Minibinder variants against a Riemerella anatipestifer protein

The target is a cyclic nucleotide-binding domain-containing protein from Riemerella anatipestifer, possibly a single domain of it.

Target sequence: MIFVHYKQAEMDKNDILRGNILNFHPRFNEEILSLGIEKFDDIYIESGEHILLEGDYCDFIFFAESSIVRCYIIDDNGEENTLWIEPERMFLTDFESYKQNIPSKCYMQLYENSKVYILKKQELLNLYQTYHDWALFGVLIMESYFMRSLDILNRLIYSDATEAYYFIEKHYPRYLEVVPLKHIASRLNVSPVSISRVRSGTQKKE

Starting binder, 76 residues: MNIKDLDFDYEKVMKEAEEATKEEKKEIADYFLNLVKEFKKQRFSISLEELELYYEFLSQAMDIAKYASYKRFKEN

Computed backbone of the complex, before any changes:
Amino acid sequence: MIFVHYKQAEMDKNDILRGNILNFHPRFNEEILSLGIEKFDDIYIESGEHILLEGDYCDFIFFAESSIVRCYIIDDNGEENTLWIEPERMFLTDFESYKQNIPSKCYMQLYENSKVYILKKQELLNLYQTYHDWALFGVLIMESYFMRSLDILNRLIYSDATEAYYFIEKHYPRYLEVVPLKHIASRLNVSPVSISRVRSGTQKKE
Amino acid sequence: MNIKDLDFDYEKVMKEAEEATKEEKKEIADYFLNLVKEFKKQRFSISLEELELYYEFLSQAMDIAKYASYKRFKEN
């Protein structure tokens, strides 16, 4: 072979998780950071597959390197109702199942092929109880996610379909590329027809 | 208010949020937002024990925010 095929380098879980954690906690002690990162396992999940099914115990947190994730419930009428959609590289769990140690009421699905880093609840709790830097990181990330959730809440409570679409277009443009419109409509509690009409009008305007 | 002085009745506030109008849910969310803004100033200078208290508060606030932010399904 005259030409060597170069594989695109995969980032080590140390580099990806370390970078994300240091964005929240820049002064993290390096040895203590490494001890916790070593507790993560990694798996690979294909597009469309689930990391959590209704009835599973969610005794872990996870971090999808390259996929948007959807959480949804199937109601009594058999209809899917989207609870949230989150971008790649966020620490996620089913808080109710995780916190209360009860079976999950929801499904969590990846839209894209992704490596997923997983940390068991017991390992994370031990890190929080043992190391100030890990407990502080837990607080910092929860603060960030709480503030983000409130911003979304404030925008959605008083938004019509047009305003909600512009919010998504501005802040989460990949959702419009990757997520089926009906799931976005479900998340925003608007009809798919309403959101489709806004998209058509927005494109004509441009 | 300091994190160590936190006196928060989660069960009472969650019940209020469940029965709240859309406008009242916003008021509850703003209340938590203001508390978090205040505690945010302190978090780098508190003990491990105080971090545990703050983490529990944030966990409870997240439950309330998710409830107010996402379409609700029956939990009973």

The site is mostly helical. It centres on a nonpolar stretch of the target (L136, V139, M142, F146, M147, L150, L153) interrupted by the acidic E143, and binder helices 2 and 3 lie against it. All structures and binding outcomes here are computed, not measured. Each mutant is built on, and compared with, the best design so far, called the reference.

Mutant 1. Swapped into the starting design, K22Y and R43A impair predicted binding. Both lie in binder helix 2. Y22 keeps the lysine's contact with target I157 and adds Y158. R43 rests against target L136 and L140 and forms a salt bridge with E143, whereas alanine hardly reaches them. Losing the charge pair is the likelier cost, though the replacements are not tested separately.

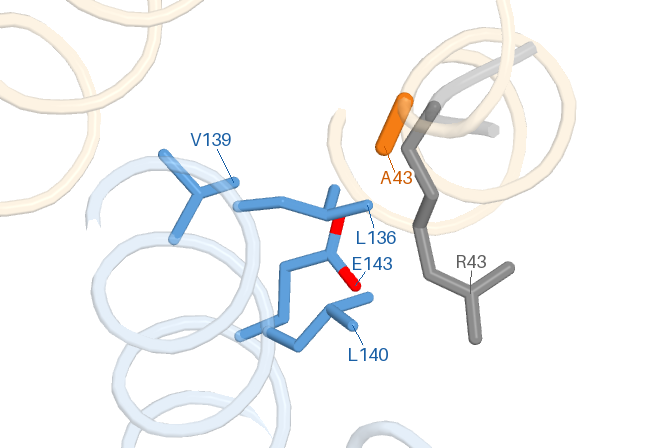
R43A, with the old side chain in gray, the new one in orange, and target L136, V139, L140 and E143 in blue. Only one of the repeated predictions is pictured each time, with dashes for its possible hydrogen bonds; the discussion ignores those that don't recur across predictions.

Mutant 2. With L48Y, the binder's predicted affinity falls. In helix 3, L48 sits against target H132, while the tyrosine lies against Y128 and A135 instead. Binder L58 also loses target V139, suggesting that the larger ring disturbs how the helix is seated.

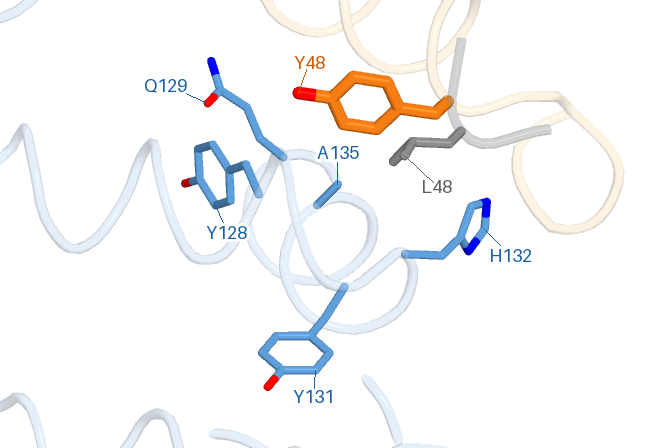
L48Y near target Y128, Q129, H132 and A135.

Mutant 3. If K71T is built into the binder, the target is expected to find it an essentially unchanged partner. Neither side chain at this loop position holds a lasting contact with the target, which probably accounts for the tolerance. The starting design remains the reference.

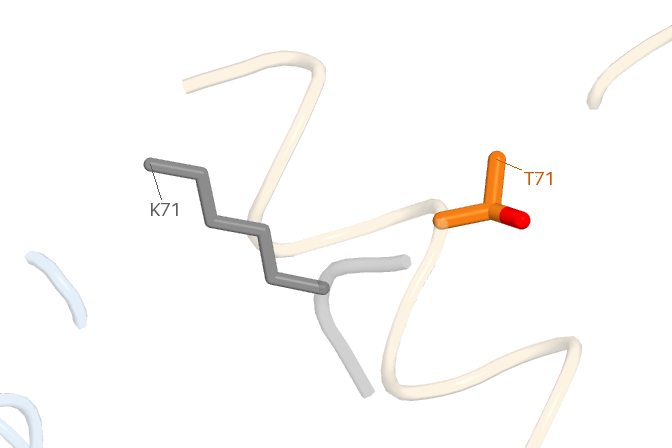
K71T, with the old binder laid onto the new pose and no target residue near enough to draw.

Mutant 4. Predicted affinity for R43I with K66W is compromised. Isoleucine retains target L136 and L140 but cannot pair with E143. In helix 3, W66 reaches target W84, where the lysine had no stable partner. The binder shifts, and its Y55 loses target Y128 and G138. The missing salt bridge is again a suspect, but the bulky tryptophan may contribute.

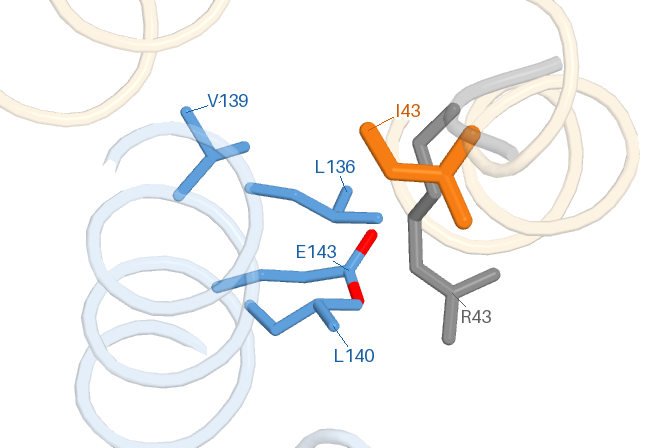
R43I beside target L136, V139, L140 and E143.

Mutant 5. M62N on the binder sends predicted binding sharply up against the reference. This helix 3 position stays in contact with target M142, Y145 and F146, and the amide adds a hydrogen bond to S149. Binder Y10, S59 and Q60 also come to touch target F95. A shorter side chain that satisfies a hydroxyl amid nonpolar neighbours plausibly lets the binder settle closer. This mutant becomes the reference.

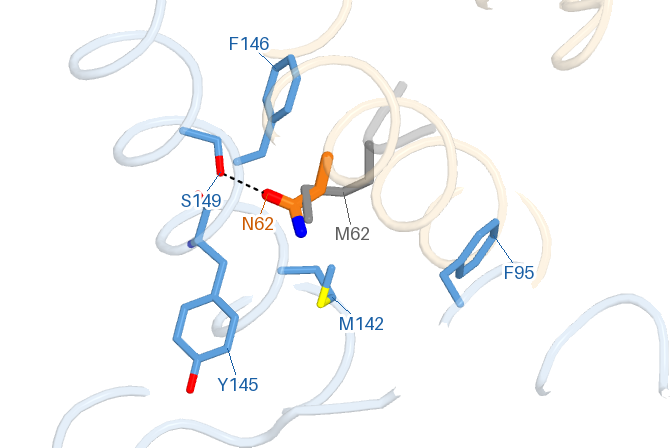
M62N among target F95, M142, Y145, F146 and S149.

Mutant 6. Introduced into the new reference, L48A severely impairs modelled binding. L48 now leans on target Q129, while alanine only grazes H132. Farther along, binder Y10 and S59 lose target F95. Taken with L48Y, this suggests that the end of helix 3 needs a side chain of about leucine's size and shape.

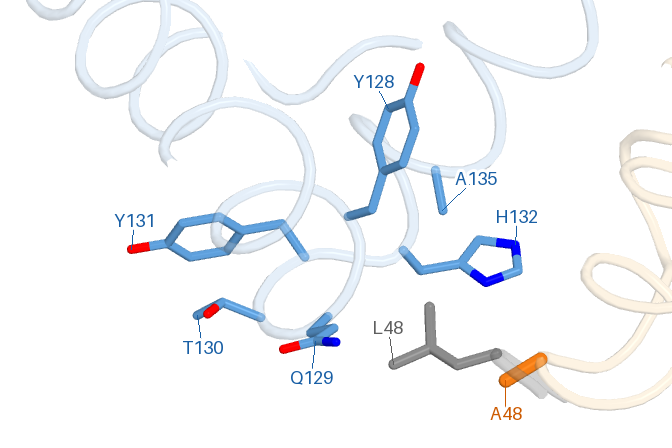
L48A facing target Y128 through H132 and A135.

Mutant 7. With Y54R and Q60Y, both in helix 3, computed affinity falls steeply. Y54 contacts target V139 and hydrogen-bonds to E143; arginine keeps only V139, despite its complementary charge. Y60 retains target F95 and adds K99. Binder R43 also loses its packing against target V139 and E143, so disruption around that glutamate is a reasonable explanation, although Q60Y cannot be excluded.

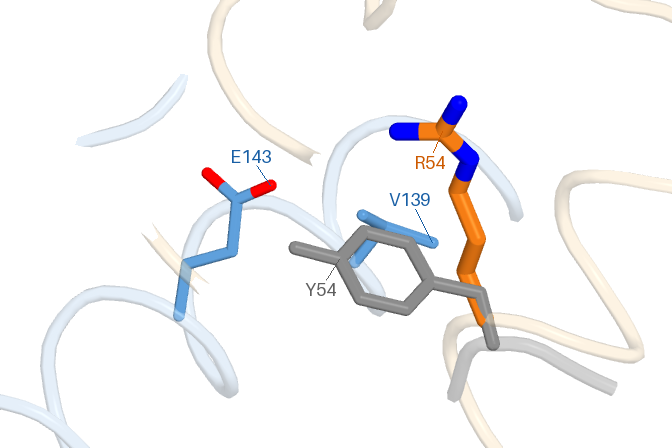
Y54R next to target V139 and E143.

Mutant 8. If L48A and Y70F are introduced together, the target is predicted to find the binder a much looser partner. A48 gives up target Q129 and finds no consistent substitute. At the other end of helix 3, F70 keeps target L83 and adds I73. L48A alone already brings a large predicted loss, so little can be concluded about Y70F.

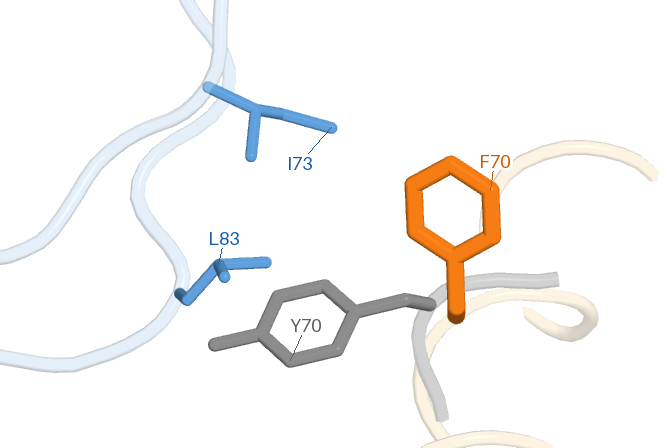
Y70F by target I73 and L83, with the old binder superimposed on the new pose.

Mutant 9. Predicted affinity for E56N with R72L is improved. In helix 3, E56 forms a salt bridge with target K99, whereas N56 has no persistent contact; binder Q60 now meets K99. In the loop after that helix, R72 touches target L156 and hydrogen-bonds to the backbone of L156 and S159. Leucine drops those bonds and lies against both L156 and I157. A better nonpolar fit may outweigh the lost polar contacts, but either replacement could be responsible. Both join M62N in the reference.

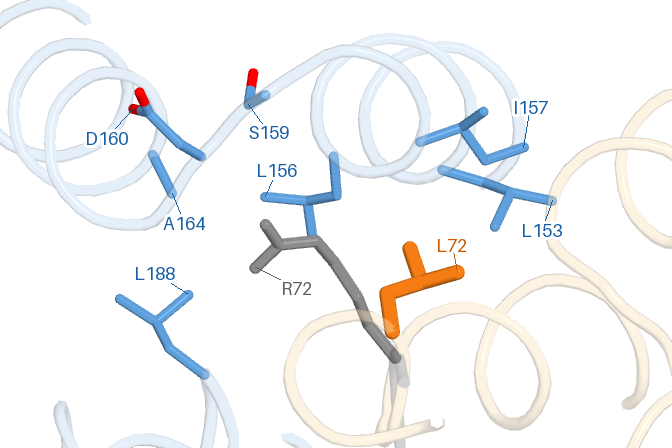
R72L with target L153, L156, I157, S159 and L188.

Mutant 10. D63E and Y70R on the binder leave predicted binding about flat against the reference. Position 63, in helix 3, touches target F95 with either acid. R70 keeps the tyrosine's contact with target L83 but loses T82, and the arginine's long aliphatic stem may stand in for the ring. Neither replacement is carried forward.

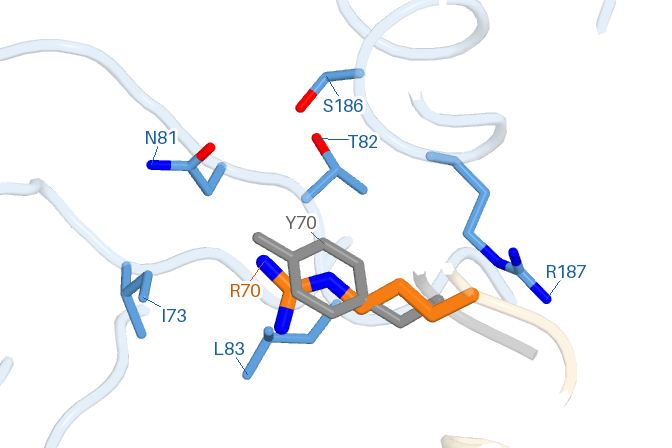
Y70R near target I73, N81, T82, L83 and R187.

Mutant 11. Placed in the reference, S69T and Y70F impair predicted binding. T69, in helix 3, preserves the serine's contact with target L153 and its hydrogen bond to R187. F70 keeps target T82 and L83 and adds N81. These local contacts do not explain the decline. Elsewhere, binder E11 and E52 lose their hydrogen bonds to target Q100 and Q129, and binder K26 leaves target Y158.

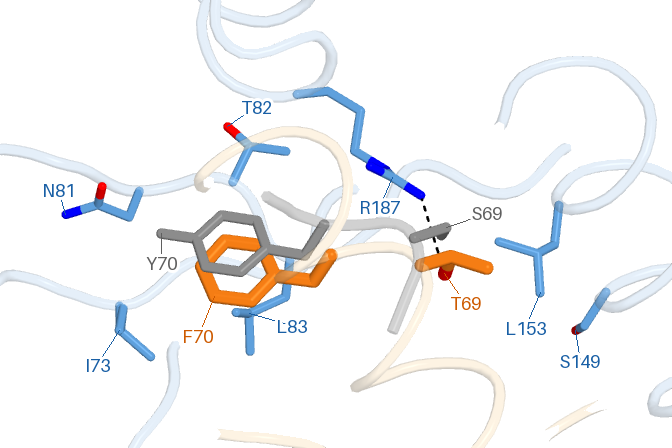
S69T and Y70F with target N81, T82, L83, L153 and R187.

Mutant 12. With K26L and E52H, modelled affinity drops a long way. In helix 2, leucine touches target I157 in place of the lysine's Y158. In helix 3, H52 exchanges the glutamate's hydrogen bond to target Q129 for one to the Y128 backbone, and rests on both residues. Binder Y10 and Q60 lose target F95, and binder E11 loses target Q100. The new contacts may come at the price of pulling away from that flank.

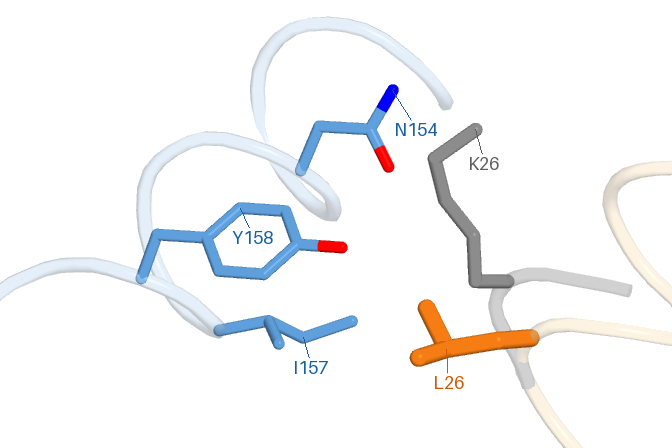
K26L beside target N154, I157 and Y158.

Mutant 13. If the binder carries K40P and L72Y, the target is expected to find it a far looser partner. K40 lies against target E143 and L72 against target L156 and I157, and neither new residue keeps a regular contact. Proline probably strains helix 2, and tyrosine may be too large for the leucine's niche. Their shares of the loss cannot be separated.

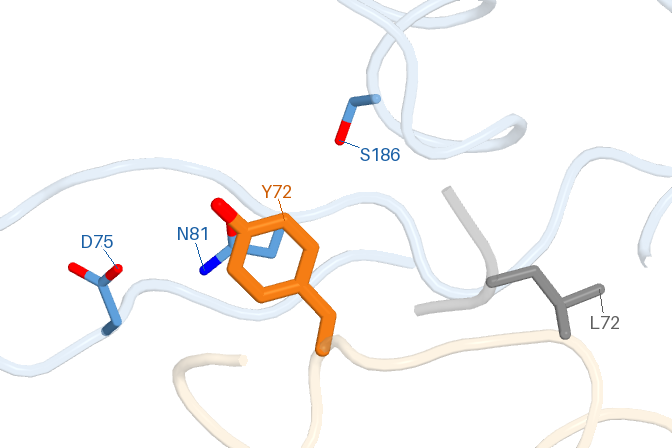
L72Y with target D75, N81 and S186, the old binder overlaid on the new pose.

Mutant 14. Computed affinity for L33V is compromised. From helix 2, leucine reaches target M147 and L150, while valine only brushes L150. Valine is also nonpolar but is shorter and less suited to helices, so reach appears to matter here as well as hydrophobicity.

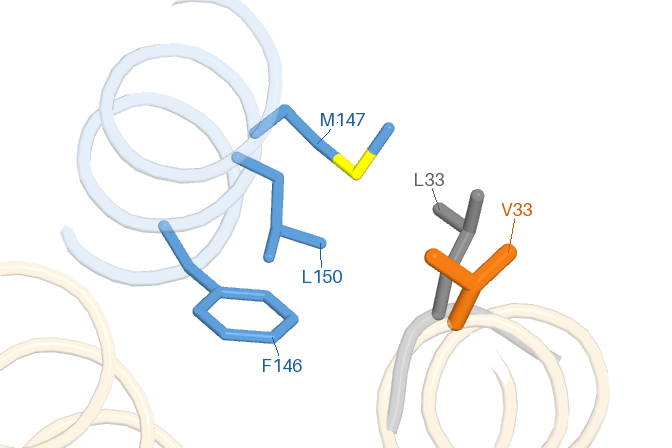
L33V opposite target F146, M147 and L150.

Mutant 15. R43Q on the binder takes predicted binding far below the reference. Arginine lies along target V139 and L140 and pairs with E143, whereas neutral glutamine only skims that surface. This single replacement isolates position 43 and, in line with the mutants carrying alanine or isoleucine there, points to a need for both length and positive charge.

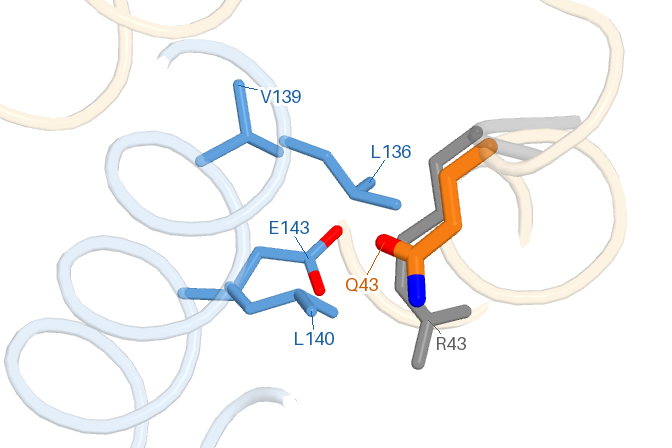
R43Q near target L136, V139, L140 and E143.

The best design overall is mutant 9, which carries E56N, M62N and R72L. It is predicted to bind far better than the start, and its interface is modelled with confidence.

Final binder: MNIKDLDFDYEKVMKEAEEATKEEKKEIADYFLNLVKEFKKQRFSISLEELELYYNFLSQANDIAKYASYKLFKEN

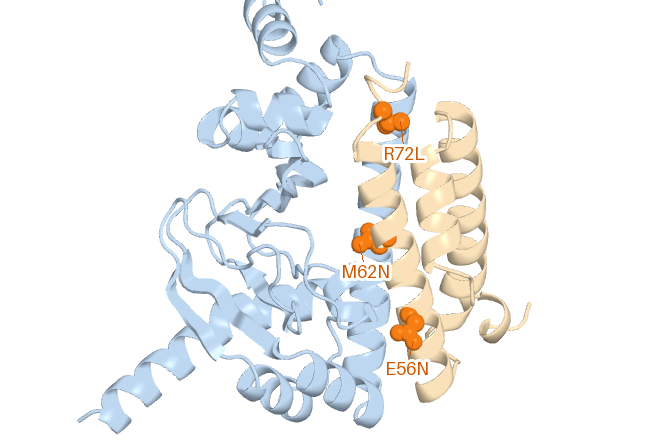
The final complex, with the target in pale blue, the binder in pale orange, and binder N56, N62 and L72 as orange spheres.

The predictions favor a binder that covers the target's nonpolar stretch while answering the polar groups within it. Binder F32, L33, V36, L51, Y55 and L58 supply the cover, though only L33 is varied here. Target E143 is best met by a long, positive side chain at binder position 43, probably supported by the hydroxyl of Y54. At position 62, a small amide that bonds to target S149 is strongly preferred to methionine. Leucine suits position 48 and, on the evidence of paired replacements only, position 72. Position 71 tolerates threonine, and position 70 appears to accept arginine, at least alongside D63E.

The predictions argue against shortening L33 or L48, enlarging L48 to a ring, or neutralizing R43. Less directly, they also disfavor proline in helix 2, arginine at 54 and tyrosine at 72. They favor keeping the whole binder seated, including its contacts near target F95 and Q100, over adding a local contact at the expense of others.